# Mutations in an antibody Fv against a DUF86 domain-containing protein

The target, a DUF86 domain-containing protein: MTEYTSSNRIVGTLIQIKEAIKQLQDWNRDVQVVDDYYSTPEGMKNLAASCMLIEAIGEGVKQIDRLTQSRLLIERPEIPWQDVIGIRNHIAHGYFNIDGDIVLDVIKNNLDDLLAAIEYFIAKF

The starting Fv, numbered sequentially along each chain: VH: QVQLQQSGPRLVRPSQTLSLTCAISGDSITNEFSLWSWIRQSPSRGLEWLGRTILGKVPINDYAVSVKSRITVNPDTSRNQFTLQLNSVTPEDTALYYCARYSLDILGFDIWGQGTLVTVSS VL: QSALTQPASVSGSPGQSITISCTGTSSDVDIIDTVSWYQQHPDKAPKVLLYEATERVSGVSSRFSGSKSGNTASLTISGLQAEDQADYHCSSYADLKEIVFGGGTKLTVL

Modelled complex:
Amino acid sequence: MTEYTSSNRIVGTLIQIKEAIKQLQDWNRDVQVVDDYYSTPEGMKNLAASCMLIEAIGEGVKQIDRLTQSRLLIERPEIPWQDVIGIRNHIAHGYFNIDGDIVLDVIKNNLDDLLAAIEYFIAKF
Amino acid sequence: QVQLQQSGPRLVRPSQTLSLTCAISGDSITNEFSLWSWIRQSPSRGLEWLGRTILGKVPINDYAVSVKSRITVNPDTSRNQFTLQLNSVTPEDTALYYCARYSLDILGFDIWGQGTLVTVSS
Amino acid sequence: QSALTQPASVSGSPGQSITISCTGTSSDVDIIDTVSWYQQHPDKAPKVLLYEATERVSGVSSRFSGSKSGNTASLTISGLQAEDQADYHCSSYADLKEIVFGGGTKLTVL
């Protein structure tokens, strides 16, 4: 008999976030400067796809926060969780207004710490 | 089995401090998968969450905006209990007060104390 | 004013189905995804029935079910019985890190 618990749903969402972070790192491995996004059609597609994945990560973290009533997120206070949850407001104002500088900054400077926090949460279960 | 046992006075004068205690058995106040709250109920406002304490790795207290200036929730790990203090009470604070556990296994308030009807009156 | 709105009362006859709504504000479209439902008999503490809007707590009768549509979560009680007469509350976690409850719904079984 298989018992289904809310912990399995929390862990499932955390794993999806982890996989999204890893995919985002892989897609952008060779991006060095923001103009790498704008100079080719492939770079522009990568920018759009990366923006969508960053927004999905934010929504996943928001769901974890709501389900756990912040119980998990407070254990890693070094992560600016409000900024992660609200990332959409910082990077895009529709199709035509994606801020590639912010996207690149997130990818280069923030994903490793976020990944470590997500892996820490997964290990608790 | 997890139980929450409440204690404290049932009559409090206006401008005084309402103090209640919630003792936990069958679980630990430091359980990283539990959150501990005070909730009150009145005919005019229904159920109203007041605040909580979390004693995981990083201790946090969160309070409802409506009472934030007057409320303190204090954990006591040595007695496995937590308290509510609500300062400067008025008759509007007359209510049935509950402590409750929010469980990450249920994603809901699954264990409640027995309730304490507190009357604020001259 | 609560971020979750419930009707004040509903009624039904034994054997019928009834539905109780819990409507969030348009400014927090995700609030109903994490709604939990509680049954409260007179002089007793609330008892959790459902979580995550649609999931039944273990041991709760299959006569209780949850659904969501738009910004509204709904509790449906099928095969209504006299002992279902109680107050019903919905609750969720609001964006401002506050736990909120609906105003409650008194169910009368006629």
């Amino acid at each position: 008999m298989t018992e289904y618990t809310s912990s399995n749903r929390i862990v499932g969402t955390l794993i999806q976030i982890k996989e999204a972070i890893k995919q985002l790192q892989d897609w952008n491995r060779d991006v060095q400067v923001v103009d790498d996004y704008y100079s080719t059609p492939e770079g522009m597609k990568n920018l759009a796809a990366s923006c969508m994945l960053i927004e999905a990560i934010g929504e996943g973290v928001k769901q974890i926060d709501r389900l756990t009533q912040s119980r998990l997120l407070i254990e890693r206070p070094e992560i600016p969780w409000q900024d992660v949850i609200g990332i959409r407001n910082h990077i895009a104002h529709g199709y035509f207004n994606i801020d590639g500088d912010i996207v690149l900054d997130v990818i280069k400077n923030n994903l490793d710490d976020l990944l470590a926090a997500i892996e820490y949460f997964i290990a608790k279960f | 089995q997890v139980q929450l046992q409440q204690s404290g006075p049932r009559l409090v004068r206006p401008s005084q401090t309402l103090s209640l205690t919630c003792a936990i058995s069958g679980d630990s106040i430091t359980n990283e998968f539990s959150l501990w709250s005070w909730i009150r109920q009145s005919p005019s406002r229904g159920l109203e969450w007041l605040g909580r304490t979390i004693l995981g790795k990083v201790p946090i207290n969160d309070y409802a905006v409506s009472v934030k200036s007057r409320i303190t929730v204090n954990p006591d790990t040595s007695r496995n209990q937590f308290t509510l203090q609500l300062n400067s009470v008025t008759p509007e604070d007359t209510a049935l007060y509950y402590c409750a556990r929010y469980s990450l296994d249920i994603l809901g308030f699954d264990i409640w104390g027995q309730g304490t009807l507190v009357t604020v009156s001259s | 004013q609560s971020a979750l709105t419930q009707p004040a009362s509903v009624s039904g006859s034994p054997g019928q189905s009834i539905t109780i709504s819990c409507t969030g504000t348009s400014s927090d479209v995700d609030i109903i995804d994490t709604v939990s439902w509680y049954q409260q008999h007179p002089d007793k503490a609330p008892k959790v029935l459902l979580y995550e809007a649609t999931e039944r707590v273990s041991g709760v009768s299959s006569r209780f079910s949850g659904s969501k549509s738009g910004n509204t979560a709904s509790l449906t009680i099928s095969g209504l019985q006299a002992e279902d007469q109680a107050d019903y509350h919905c609750s969720s976690y609001a964006d401002l890190k506050e736990i909120v409850f609906g105003g409650g719904t008194k169910l009368t079984v006629l």

All structures and binding outcomes here are computed predictions, with no experimental measurements behind them.

## Step 1: heavy R52H

Model output for heavy R52H: impaired binding to the target. In the starting design, our first reference, heavy Arg52 in CDR-H2 lies against target Gln69 and hydrogen-bonds to its backbone. Histidine may be too short to do the same, but the variant cannot be placed reliably on the target. Arginine stays.

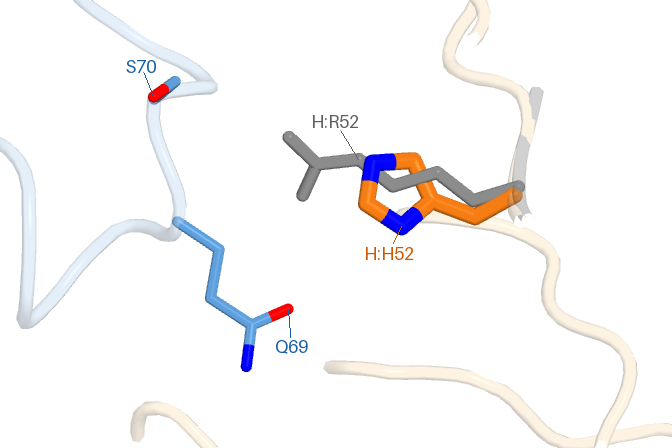
Heavy R52H laid onto the reference pose, with the old side chain gray, the new one orange, and target Gln69 and Ser70 blue. Each close-up shows one of several predicted models, with close polar atoms joined by dashes; a bond that most other predictions lack is treated as absent in the text.

## Step 2: heavy L35F

The short version for heavy L35F: better predicted binding. In CDR-H1, the leucine rests on target Arg71, whereas the phenylalanine meets target Gln69. Heavy Ile60 moves from target Ile74 to Arg71, heavy Val58 takes up Ile74, and heavy Leu104 leaves Arg71. The benefit may come from this wider repacking around the larger ring. The variant becomes the reference.

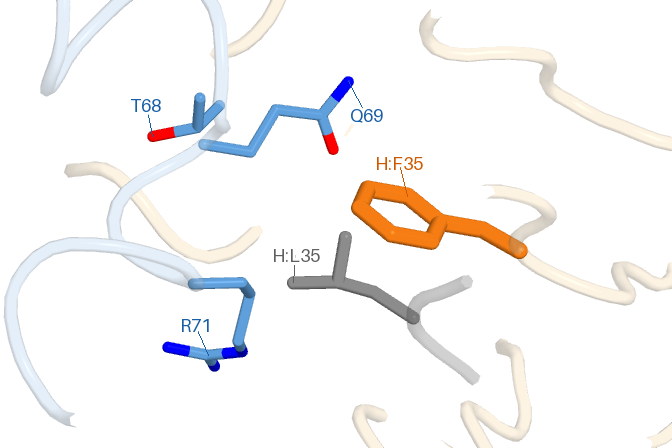
Heavy L35F with target Thr68, Gln69 and Arg71.

## Step 3: heavy R52L

Binding after heavy R52L is predicted to be far weaker. Heavy Arg52 hydrogen-bonds to target Gln69, though it sits near the like charge of target Arg71. Leucine removes that charge but has no side-chain donor, and again no trustworthy pose emerges. Both replacements suggest that arginine's long polar reach matters, and it is retained.

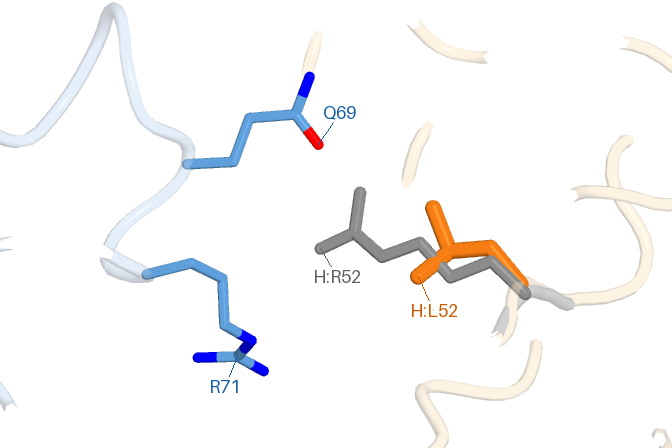
Heavy R52L laid onto the reference pose, with target Gln69 and Arg71.

## Step 4: heavy V58D

For heavy V58D, the model returns essentially unaltered binding. The CDR-H2 valine touches target Ile74, while aspartate finds no lasting partner, and heavy Lys57 comes away from target Glu75. These contacts apparently contribute little at this stage. The reference is unchanged.

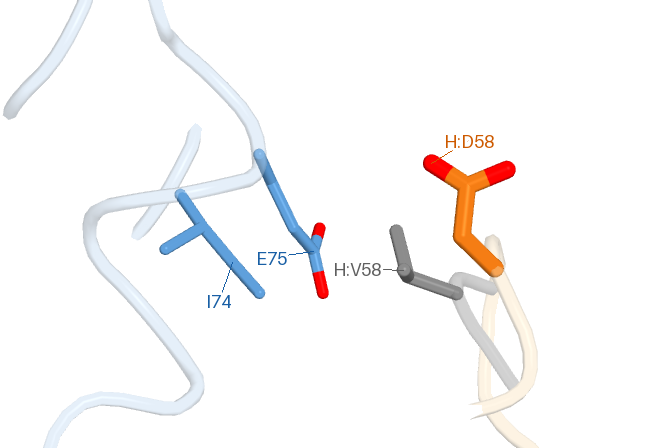
Heavy V58D with target Ile74 and Glu75.

## Step 5: light D95N

In short, light D95N is predicted to improve binding. Neither the reference's aspartate nor the new asparagine in CDR-L3 holds a steady target contact, so direct contacts do not explain the gain. Elsewhere, heavy Glu32 gains a salt bridge and a backbone hydrogen bond to target Arg71, which is no longer close to heavy Arg52 but loses a salt bridge with heavy Asp62. The mutation is carried forward.

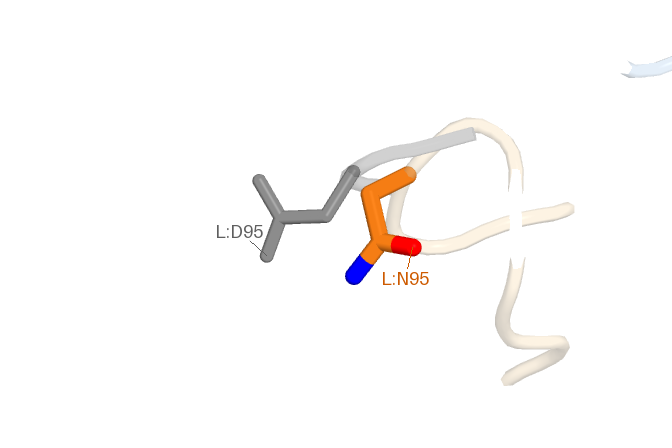
Light D95N, with no target residue near enough to draw.

## Step 6: heavy I54S

Predicted binding after heavy I54S is stronger. Isoleucine in CDR-H2 simply leans on target Arg71, whereas serine hydrogen-bonds to it through both backbone and hydroxyl. The heavy Val58 backbone joins in, although heavy Glu32 loses its salt bridge to that arginine. A small polar residue probably lets the guanidinium settle among the loop's oxygens. This is the new reference.

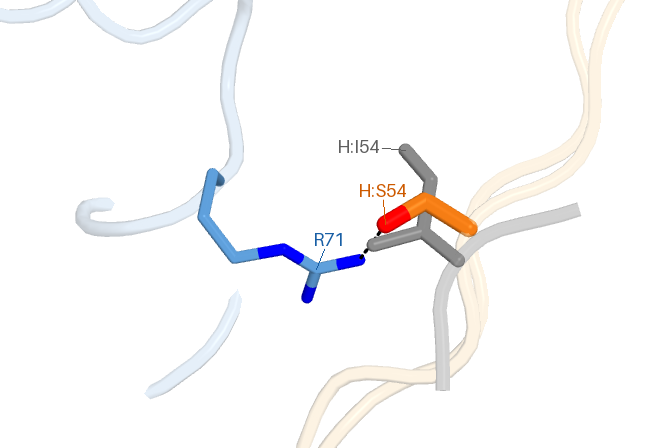
Heavy I54S with target Arg71.

## Step 7: light Y93R

Model output for light Y93R: roughly unaltered binding. The CDR-L3 tyrosine lies across target Arg66 and Gln69, with a hydrogen bond from its backbone to Arg66. Arginine keeps only the Arg66 packing and brings two positive charges together. New heavy-chain contacts, including heavy Phe33 against target Lys124, may compensate. The mutation is not kept.

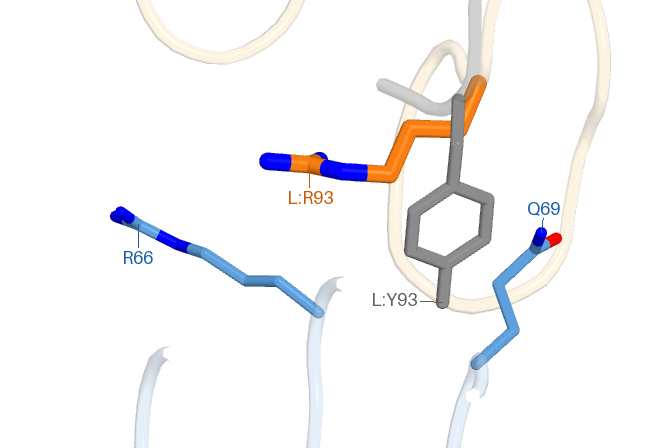
Light Y93R with target Arg66 and Gln69.

## Step 8: light Y51R

The short version for light Y51R: no real change is expected. This framework tyrosine sits against target Tyr4, while arginine hydrogen-bonds to the Tyr4 backbone and to target Ser6. Swapping aromatic packing for polar bonds looks like an even trade, and the reference stands.

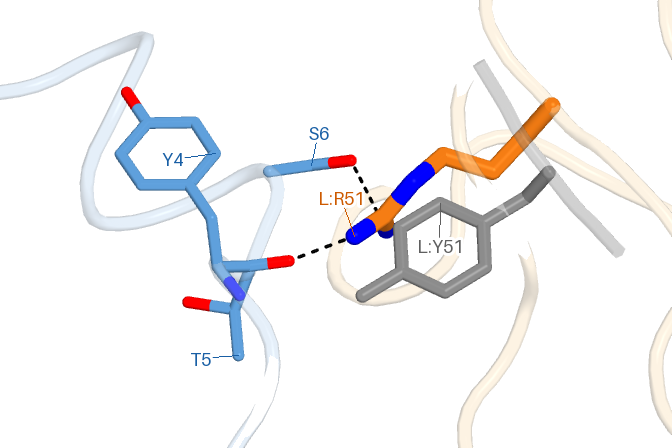
Light Y51R with target Tyr4, Thr5 and Ser6.

## Step 9: heavy G56S

Binding after heavy G56S is expected to be weaker. The CDR-H2 glycine only grazes target Arg71, and serine adds just a glancing contact with target Glu75. However, heavy Glu32 and Ser54 both lose their backbone hydrogen bonds to Arg71. Glycine may permit a loop shape that supports those bonds, and it stays.

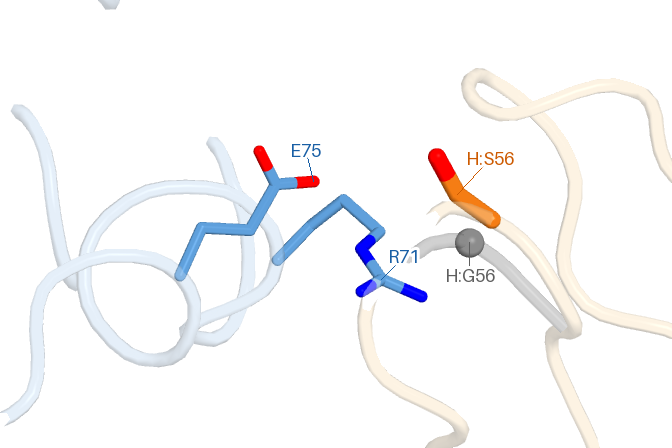
Heavy G56S with target Arg71 and Glu75.

## Step 10: heavy F33H

For heavy F33H, the model gives impaired binding. The CDR-H1 phenylalanine contacts target Phe125, whereas histidine lies against target Glu3 and hydrogen-bonds to its backbone. The salt bridge from heavy Glu32 to target Lys124 also goes. The more polar ring seems to give up a useful hold on the target's C-terminus, so phenylalanine remains.

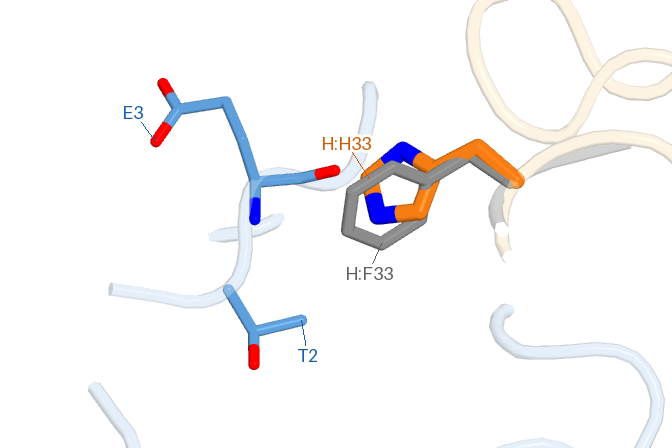
Heavy F33H with target Thr2 and Glu3, the old binder laid onto the new pose.

## Step 11: heavy I106V

Briefly, heavy I106V is predicted to make little difference. The CDR-H3 isoleucine merely brushes target Ser6, and valine brushes target Tyr4 and Ser6. With so little contact, one methyl group is presumably dispensable. The reference keeps isoleucine.

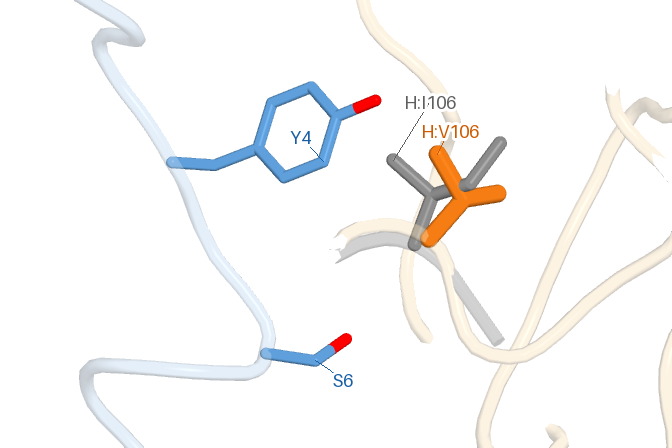
Heavy I106V with target Tyr4 and Ser6.

## Step 12: heavy D105G

Computed binding after heavy D105G is about the same. The CDR-H3 aspartate pairs backbone to backbone with target Ser6 and hydrogen-bonds to target Ser7. With glycine the pose shifts, and its backbone bonds to target Thr5. Heavy-chain contacts gained along target Glu3 to Thr5 may offset those lost at target Lys124 and Phe125. The mutation is set aside.

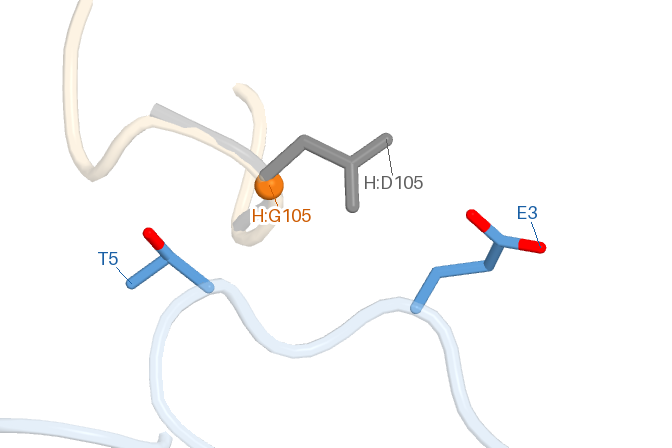
Heavy D105G with target Glu3 and Thr5, the old binder laid onto the new pose.

## Step 13: light E55P

Model output for light E55P: practically unaltered binding. Glutamate and proline both rest against target Tyr4 from CDR-L2, which suggests that the charge is not needed here. The reference stays as it is.

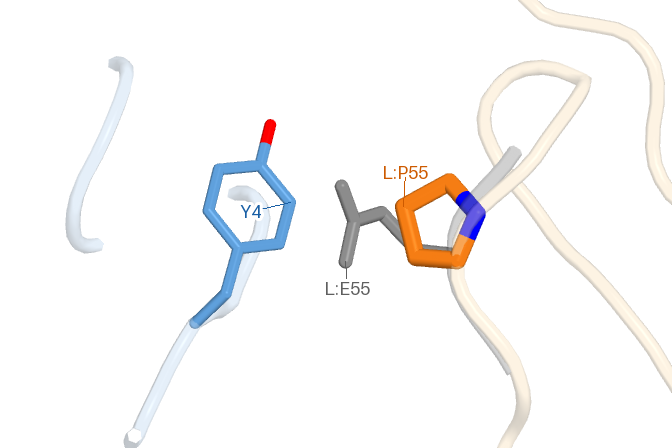
Light E55P with target Tyr4.

## Step 14: heavy S54Y

The short version for heavy S54Y: much worse predicted binding. Serine's two hydrogen bonds to target Arg71 give way to a marginal contact. The pose shifts, and heavy Glu32 and Phe33 let go of target Lys124 and Phe125. Since isoleucine also ranks below serine, the site probably has little room for bulk, even with a hydroxyl attached. Serine is retained.

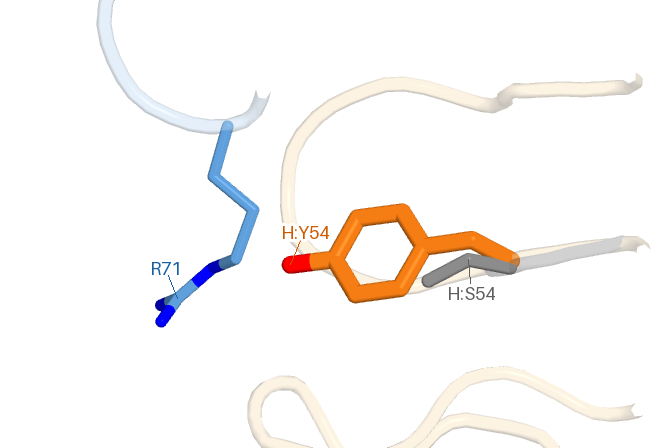
Heavy S54Y with target Arg71, the old binder laid onto the new pose.

## Step 15: light Y93F

Binding after light Y93F is predicted to be stronger. The ring still covers target Arg66 and Gln69, although its backbone hydrogen bond to Arg66 is gone. Arg66 trades a salt bridge with light Asp28 for a hydrogen bond with light Thr34, while light Leu96 reaches target Asp65 and heavy Phe33 reaches target Lys124. Dropping the hydroxyl may let the surrounding loops seat better. The variant becomes the reference.

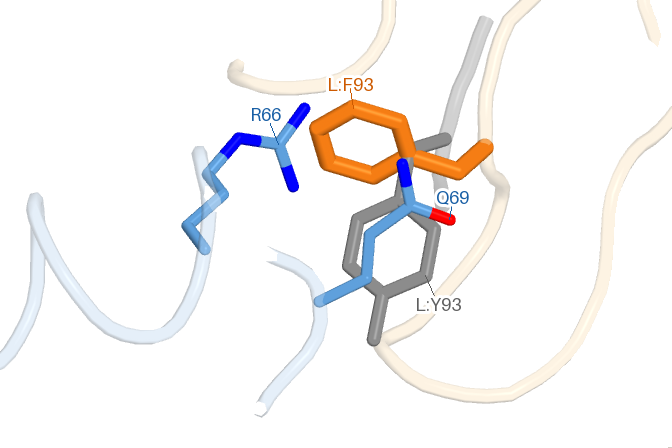
Light Y93F with target Arg66 and Gln69.

## Step 16: light E52W

For light E52W, the model reports severely impaired binding. The CDR-L2 glutamate forms a salt bridge with target Arg9 and hydrogen bonds with target Tyr4 and Ser6. Tryptophan offers only packing against target Arg9 and Leu67. Light Glu55 picks up a salt bridge to Arg9, but that apparently cannot replace the polar network. Light Glu52 stays.

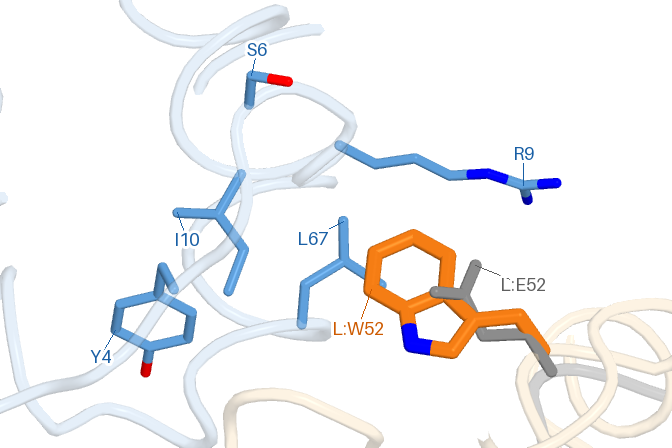
Light E52W with target Tyr4, Ser6, Arg9, Ile10 and Leu67.

## Heavy L35F and I54S with light D95N and Y93F

The best design is the reference from step 15, which carries these four mutations and is predicted to bind far better than the start.

Its sequence: VH: QVQLQQSGPRLVRPSQTLSLTCAISGDSITNEFSFWSWIRQSPSRGLEWLGRTSLGKVPINDYAVSVKSRITVNPDTSRNQFTLQLNSVTPEDTALYYCARYSLDILGFDIWGQGTLVTVSS VL: QSALTQPASVSGSPGQSITISCTGTSSDVDIIDTVSWYQQHPDKAPKVLLYEATERVSGVSSRFSGSKSGNTASLTISGLQAEDQADYHCSSFANLKEIVFGGGTKLTVL

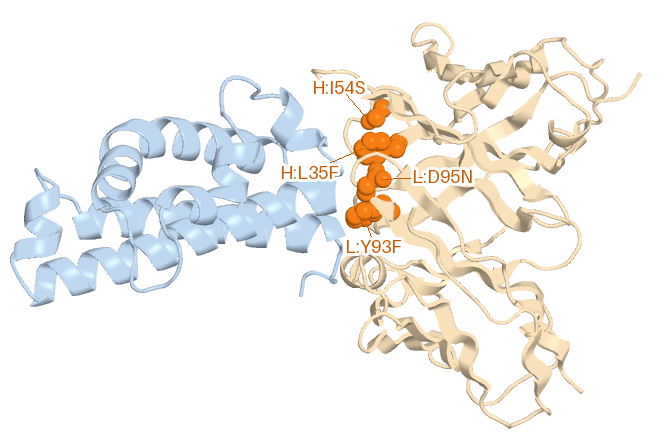
The final complex, with the target pale blue, the binder pale orange, and side chains that differ from the start as orange spheres.

Around target Gln69 and Arg71, the predictions favor a CDR-H2 that can hydrogen-bond closely: a long arginine at heavy 52, a small polar serine at heavy 54 and glycine at heavy 56. They favor phenylalanine at heavy 33, against target Lys124 and Phe125, and at light 93, against target Arg66 and Gln69. Target Tyr4, Ser6 and Arg9 are well served by a carboxylate at light 52. Heavy Phe35 and light Asn95 are also preferred, perhaps indirectly, as neither makes a steady contact in the final complex.

Heavy 58, 105 and 106 and light 51 and 55 each tolerate the one replacement tried. What the predictions argue against is a shorter side chain at heavy 52, bulk at heavy 54, serine at heavy 56, a polar ring at heavy 33, and trading the charge at light 52 for a large aromatic.